User: The target's very first residue, a methionine, forms part of this binding site. The target is a bacterial ATP-grasp domain-containing protein, paired with a minibinder.

Target: MNSLTEFESKRLLSKFGLVSCNESTAKNYEEAAAAALEVGYPIVLKISGDGTEHKSELGGVKLGINNQDELSVAFNNMVVNNSEVSEFLICEHIVGKREFIAGYHIDKDFGPTIMFGLGGIFAEAISDASFRLLPCSREELLRMVYELKSNALLNEFRSEPDVDLEALADTLEAIAKCGLEDPLIEAIDVNPIVISGNRPVAVDALVIKS

Starting binder: MLTEYERAEYRWEYRHKRSNIFADFVKAKHEAIEAGDDELVDEAEENKDEDRKKLFEEYEKYF

In silico complex, binder last:
Amino acid sequence: MNSLTEFESKRLLSKFGLVSCNESTAKNYEEAAAAALEVGYPIVLKISGDGTEHKSELGGVKLGINNQDELSVAFNNMVVNNSEVSEFLICEHIVGKREFIAGYHIDKDFGPTIMFGLGGIFAEAISDASFRLLPCSREELLRMVYELKSNALLNEFRSEPDVDLEALADTLEAIAKCGLEDPLIEAIDVNPIVISGNRPVAVDALVIKS
Amino acid sequence: MLTEYERAEYRWEYRHKRSNIFADFVKAKHEAIEAGDDELVDEAEENKDEDRKKLFEEYEKYF
């Protein structure tokens, strides 16, 4: 049972149409600085690679890096605080007020399923989520989005526009197709999906293969 | 007193730990199914739910 890295997970899902943040990996500061220029400030710096899924409970991410001077400080601190880590992920800093979660897993009784729900504290506190057995039609994916109790968030919210629902359906389709294509995929977790302007962007993802 | 960015970094830690709980659950469920033991599948589910609840309680102040 193997968890793909965040970078590997997003790359895999992008083959099925997942839209994620612009990003690149780096092994050292020179590579990180080059990646930041390619990605474009502001950026997020994260530890990455094998063995990071359980090792860092502190200092594994730095948000809001606005320029190369800030990156230099953040990178040095991250290396010092995570001396066993040899790979880093440089990501576009995605900003938005609305967050969702989507996922795929194989249920022991029902087989492949897809989930869509509110992100943040609502994933645990309110359980505002909907589910479908897979395969299902794109129309059913759109219906599962509207079934959220808090579906008002799909409309204009705190000066952010209506969510592009076709793009959101594309995100759910990408997750479903990825899971169904490869029988070794046991689970996919995309959390958060941030609404940037009107578009859903997967900020983090985890793919687990047997 | 935490800055806005420091609070966001704690929210990232929460999501990372939540993903680890999920990964542990998937592994435990896979092993239970391979063993043909439905009770262990149910236990893996319950452990995931308990761990997520504890994690949420620890981190909810950052949201």

How do they fit together?

Model: All structures and binding outcomes here come from computation, and none from measurement. The binder's first helix supplies most of the interface. Its E9, R15 and R18 form salt bridges with target K62, E99 and E124, its H16 and N20 hydrogen-bond to the backbone of the target loop around E53, and its F22 and V26 cover target A187 and I208. The second helix adds contacts around target K108, I121 and E124.

User: What does N20E do to the binder?

Model: This variant is expected to be a much weaker binder. Binder N20 hydrogen-bonds to the backbone of target E53 and rests against E53 and H54, whereas the variant has no reliable placement. Glutamate probably fits poorly because it is longer, lacks a side-chain donor and brings negative charge near target E53.

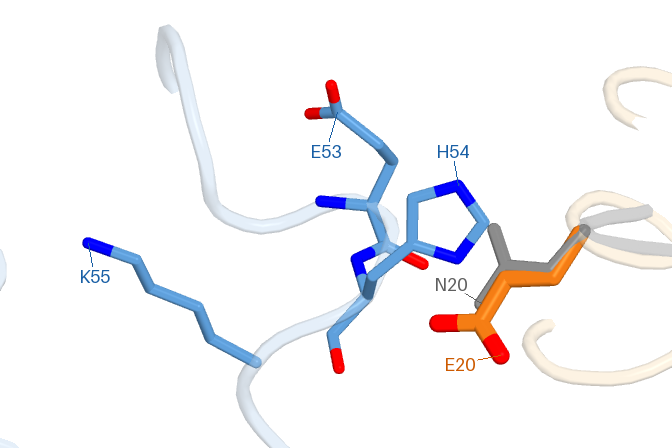
N20E overlaid on the earlier pose, with the old side chain gray, the new one orange and target E53, H54 and K55 blue. Throughout, dashed lines are the polar contacts of just the one model drawn; the description keeps to bonds found in a majority of the models.

User: How about R18H?

Model: It is predicted to be neutral and is not kept. The salt bridge to target E124 becomes a hydrogen bond, and binder S19 gains a hydrogen bond to target D189, which may compensate.

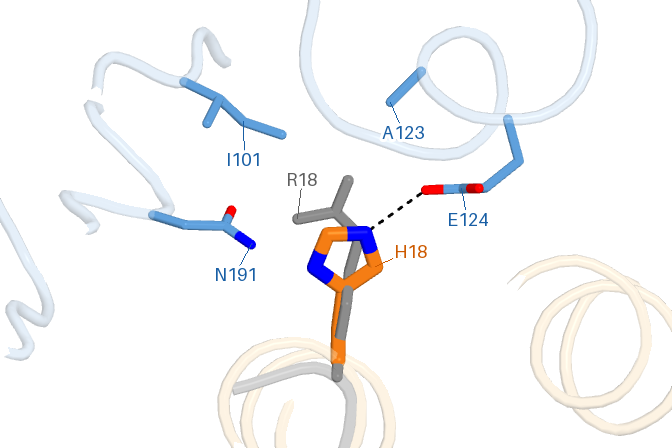
R18H with target I101, A123, E124 and N191.

User: And H16T, N20Q and K27E together?

Model: The combination is predicted to be strongly deleterious. The binder sits differently, losing the bonds from H16 and N20 to the target loop and the contact between K27 and target M1. Of the new residues, only T16 grazes the target, at V19. No single replacement can be blamed.

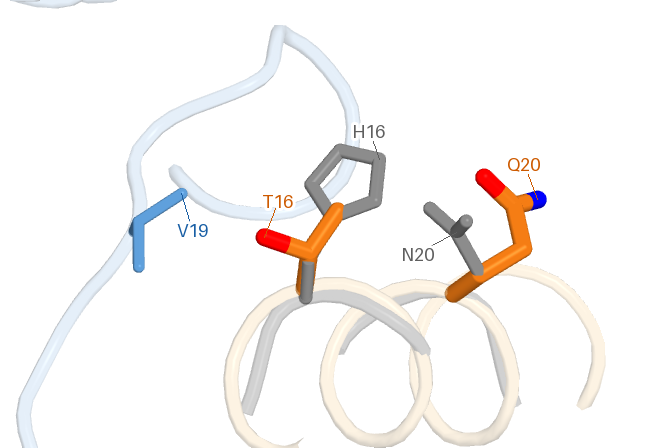
H16T and N20Q with target V19, the old binder overlaid on the new pose.

User: What happens with R52K?

Model: A much weaker binder is expected. Binder R52, on the second helix, lies against target E124, and with lysine no dependable complex emerges. Since the charge is unchanged, arginine's reach or flat guanidinium group may matter, though this contact hardly explains so large an effect.

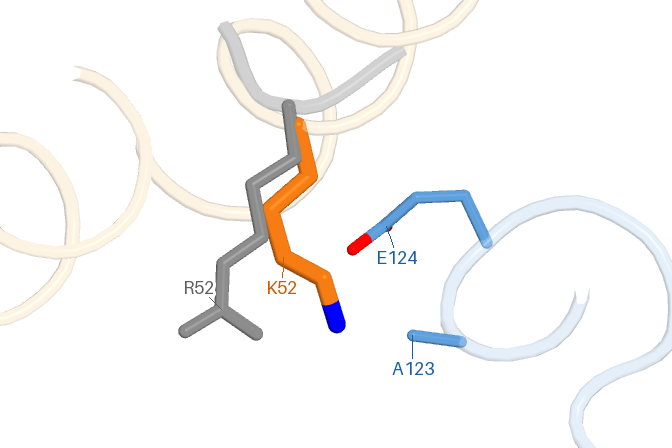
R52K overlaid on the earlier pose, beside target A123 and E124.

User: What about E9R, S19F and R52K?

Model: This set is predicted to be strongly deleterious, leaving the binder's position uncertain. E9R puts a positive charge where the binder pairs with target K62, and S19F adds bulk where serine just brushes target D189 and L206. R52K alone does similar harm, so their own effects are unclear.

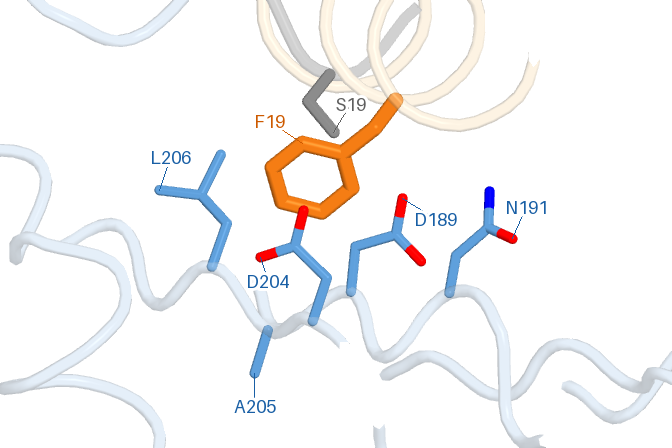
S19F with target D189, N191, D204, A205 and L206.

User: And Y14F, N20Q and R52L?

Model: The variant is expected to be a far weaker binder. In the starting binder, Y14 skims target E124, R52 leans on it, and N20 bonds to the target E53 backbone. All three polar groups change and no convincing arrangement remains, so the causes cannot be separated.

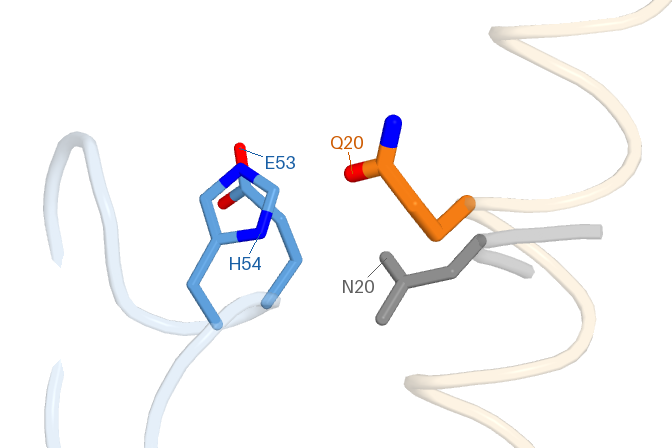
N20Q with target E53 and H54.

User: How does N20K fare?

Model: It is predicted to be strongly deleterious. Lysine might seem to complement target E53, yet the binder finds no settled position. Asparagine's bond is to that residue's backbone, and with both charges faring badly, its length and hydrogen-bond geometry probably count most.

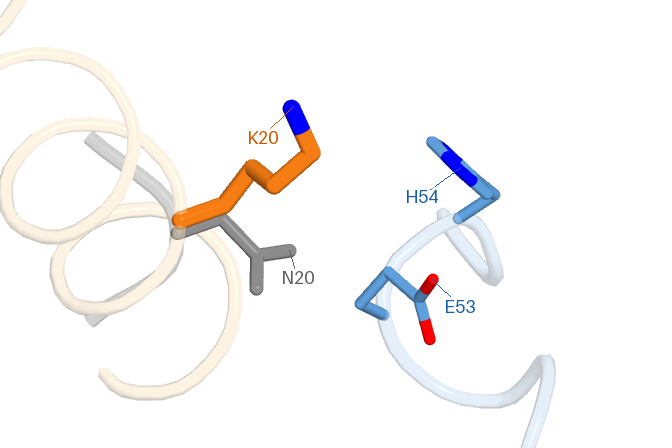
N20K with target E53 and H54.

User: What does H30N do?

Model: It is expected to make a much weaker binder. Binder H30 rests on target M1, and the asparagine variant cannot be placed reliably. The ring may give methionine a packing surface that a small amide cannot.

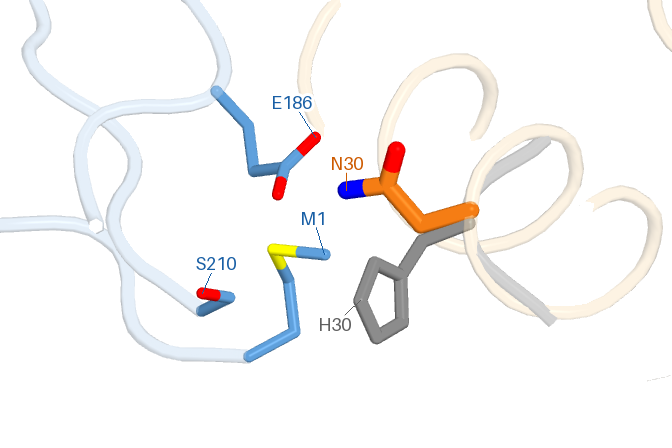
H30N overlaid on the earlier pose, near target M1, E186 and S210.

User: And S19R?

Model: This replacement is predicted to be beneficial, and the variant becomes the best design so far. Serine scarcely reaches target D189 and L206. Arginine forms a salt bridge with target D204, hydrogen-bonds to the A205 backbone and lies against L206. Its length and charge appear to suit this acidic patch, outweighing the lost contact between binder V26 and target M1.

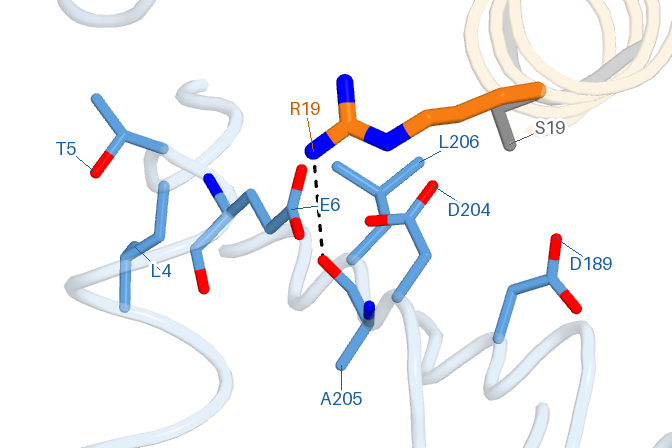
S19R with target D189, D204, A205 and L206.

User: With R19 in place, what does F22K do?

Model: The result is expected to be a much weaker binder. Binder F22 covers target A187, D189 and I208, which lysine only grazes, and contacts with target I106 and K108 also disappear. Despite the nearby aspartate, this patch seems to prefer a broad nonpolar face.

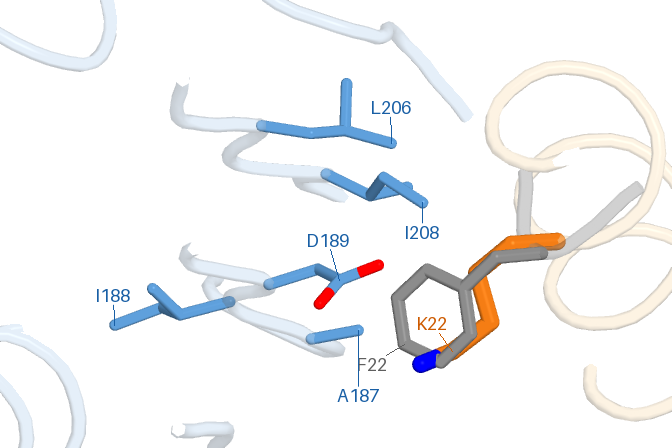
F22K with target A187, D189 and I208.

User: What about D24H?

Model: It is predicted to be neutral, so D24 stays. Neither side chain holds a lasting contact with the target. Binder H16 loses its bond to the target E53 backbone at no apparent cost.

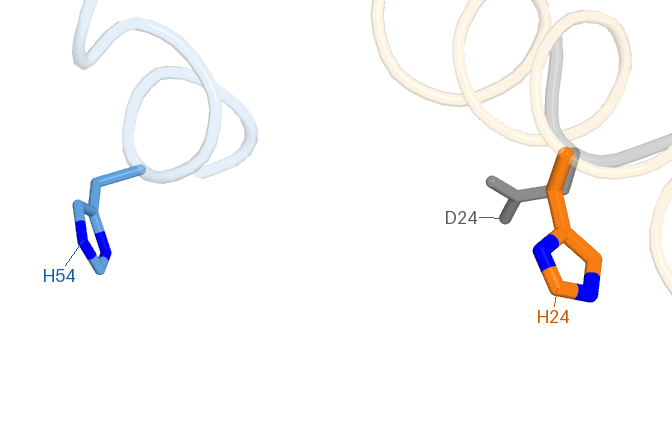
D24H with target H54.

User: And E13T, N20Y and F22I?

Model: Together they are predicted to be deleterious. Binder E13 lies against target E57 and L58, while T13 only brushes E57. Binder Y20 trades the target E53 backbone bond for a bond to T52, and I22 keeps target I208 but loses A187 and D189. The salt bridges to target K62 and E99 also go, so the cost may be spread widely.

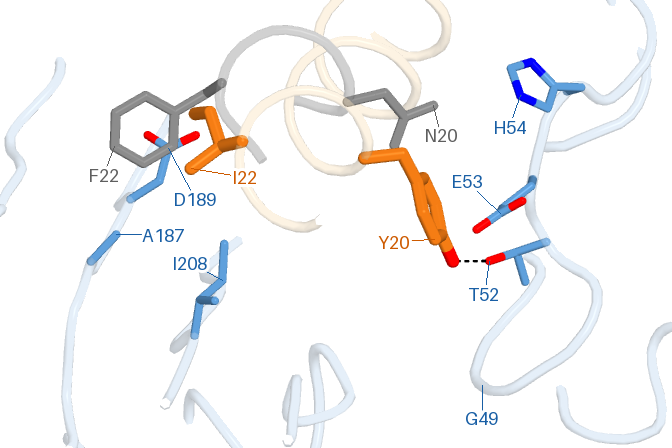
N20Y and F22I with target T52, E53, H54, A187, D189 and I208.

User: How do F22I, H30V and F56H fare?

Model: This variant is expected to be a far weaker binder. Binder I22 retains only target D189, and V30 touches target M1 and E186 without the hydrogen bond that H30 makes to E186 in the best design so far. Binder H56 gains a bond to the target I121 backbone but leaves E124. Uncovering target A187 and I208 plausibly contributes, though it is not isolated here.

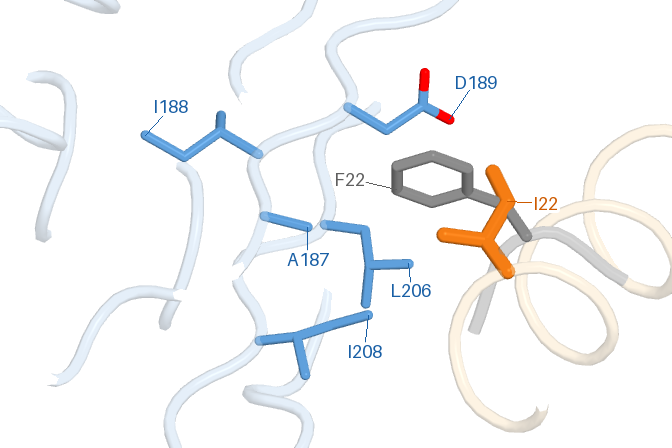
F22I with target A187, D189 and I208.

User: What about R19I, N20R and V26K?

Model: They are predicted to be strongly deleterious, with no trustworthy binding arrangement. Isoleucine cannot reproduce the salt bridge to target D204, arginine replaces the short amide at the target E53 backbone, and lysine brings charge to nonpolar target A187 and I208. Any of these could contribute.

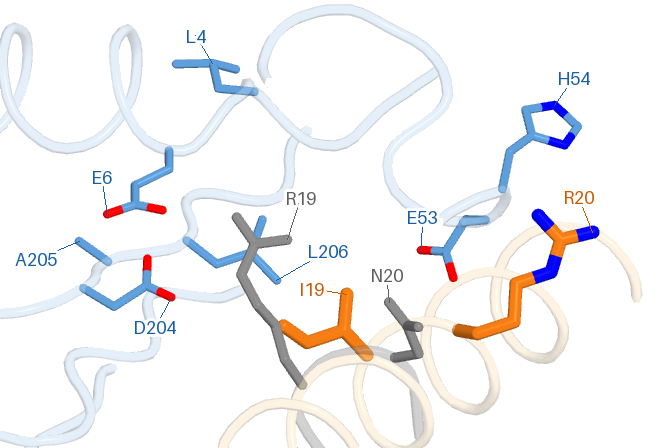
R19I and N20R with target E53, H54, D204, A205 and L206.

User: And I33D, E60A and F63Y?

Model: The set is predicted to be neutral and is not carried forward. Binder position 33 still meets target K108, position 60 still skims target I121, and Y63 adds target G120 alongside I121. That gain may offset the loss of bonds to the target E53 and I106 backbones and of binder V41's contact with K108.

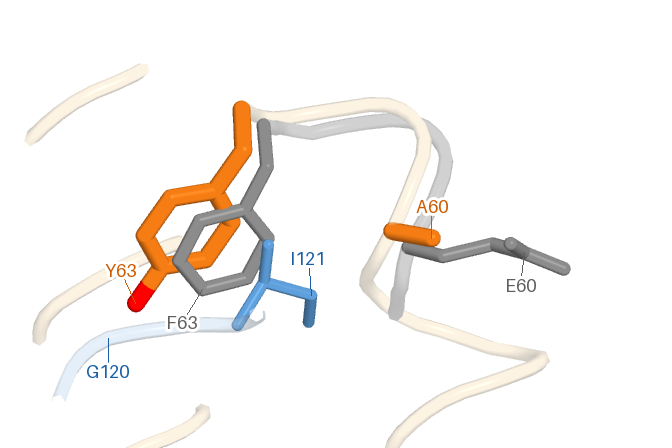
F63Y and E60A with target G120 and I121.

User: What does W12I do?

Model: A weaker binder is expected. Binder W12 lies over target G60 and V61, whereas isoleucine shifts to V61 and L63. Binder H16 and R19 also lose their bonds to the target E53 and A205 backbones, suggesting that the broad ring helps seat the helix.

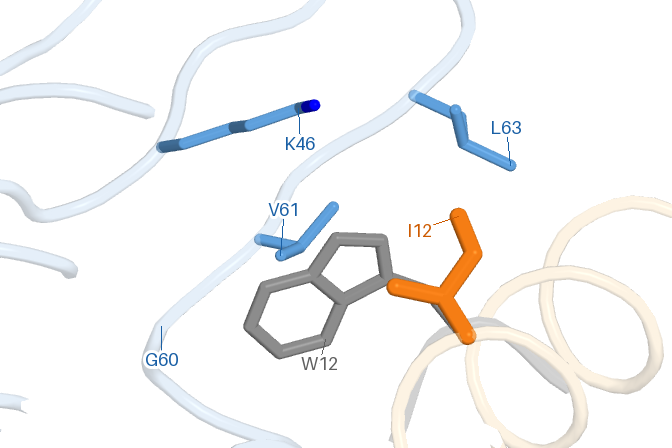
W12I with target K46, G60, V61 and L63.

User: How about Y5I, V26I and K29E?

Model: This variant is expected to be a stronger binder and becomes the best design so far. Binder I26 keeps target A187 and I208 and also reaches M1, plausibly through its extra carbon. Binder E29 hydrogen-bonds to target H105 in place of K29's bond to the I106 backbone, while I5 gives up tyrosine's contact with target G64 and merely grazes L63. Binder F25 and F56 gain contacts with target H105 and A125, respectively. The credit belongs to the replacements as a group.

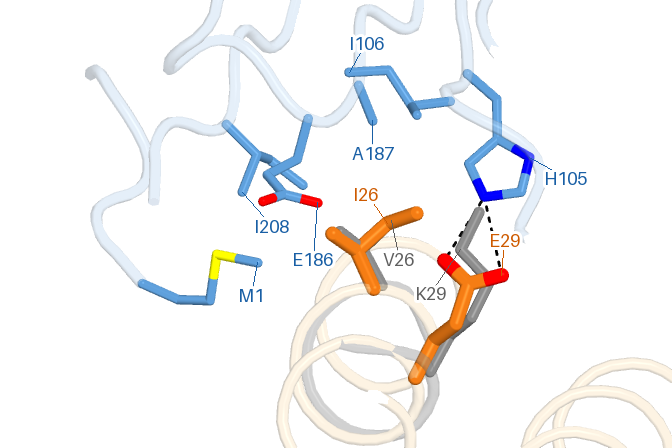
V26I and K29E with target M1, H105, I106, A187 and I208.

User: On that design, what do Y10L, E13R and I26Q do?

Model: They are predicted to be strongly deleterious, and no clear placement survives. Beforehand, binder Y10 rests on target L58, E13 on target S56, E57 and L58, and I26 on target M1, A187 and I208. A polar glutamine may suit that last patch poorly, but the lost ring and reversed charge could matter too.

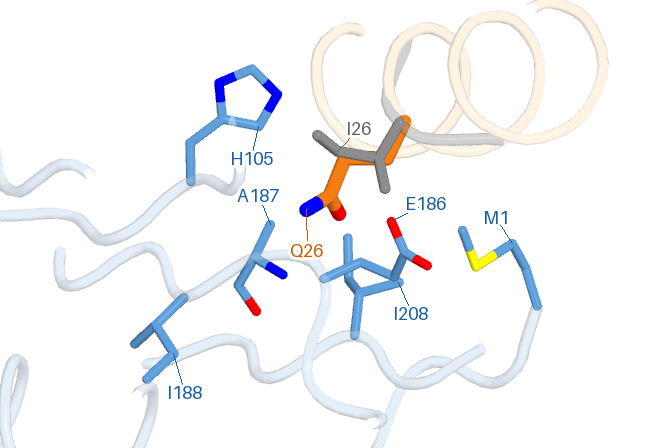
I26Q overlaid on the earlier pose, near target M1, A187 and I208.

User: Which design is best overall?

Model: The one carrying Y5I, S19R, V26I and K29E. It is expected to be a much stronger binder than the start, and its interface is modelled with confidence.

Its sequence is: MLTEIERAEYRWEYRHKRRNIFADFIKAEHEAIEAGDDELVDEAEENKDEDRKKLFEEYEKYF

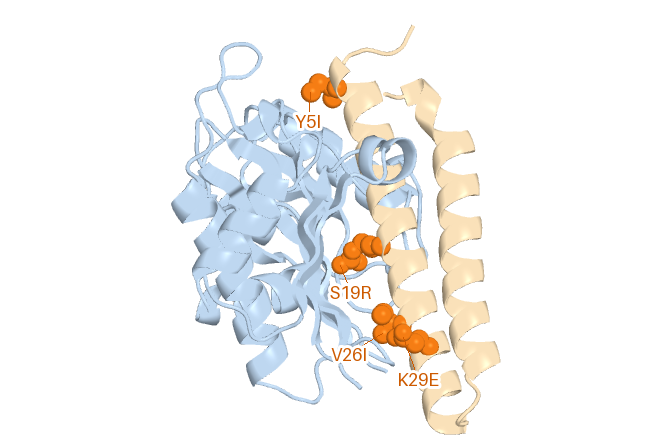
The final complex, with the target pale blue, the binder pale orange and side chains that differ from the start as orange spheres.

User: What does this target want from a binder?

Model: The predictions favor a helix that combines well-placed polar groups with nonpolar packing. On the polar side, that means a long, positive arginine at binder position 19 to reach target D204 and A205, and a short, neutral asparagine at 20 for the target E53 backbone. Binder E9 and R15 pair with target K62 and E99, though neither is varied alone, and position 18 accepts arginine or histidine beside target E124.

For packing, they favor tryptophan at binder position 12 over target G60 and V61, phenylalanine at 22 over target A187 and I208, and histidine at 30 against target M1, supported by arginine at 52 beside target E124. Binder I26 and E29 are favored as part of a group with I5.

Binder position 24 appears tolerant, as do 33, 60 and 63 when changed together. The predictions argue against charged residues at 20, lysine at 22 or 52, and trading the rings at 12, 22 or 30 for smaller side chains.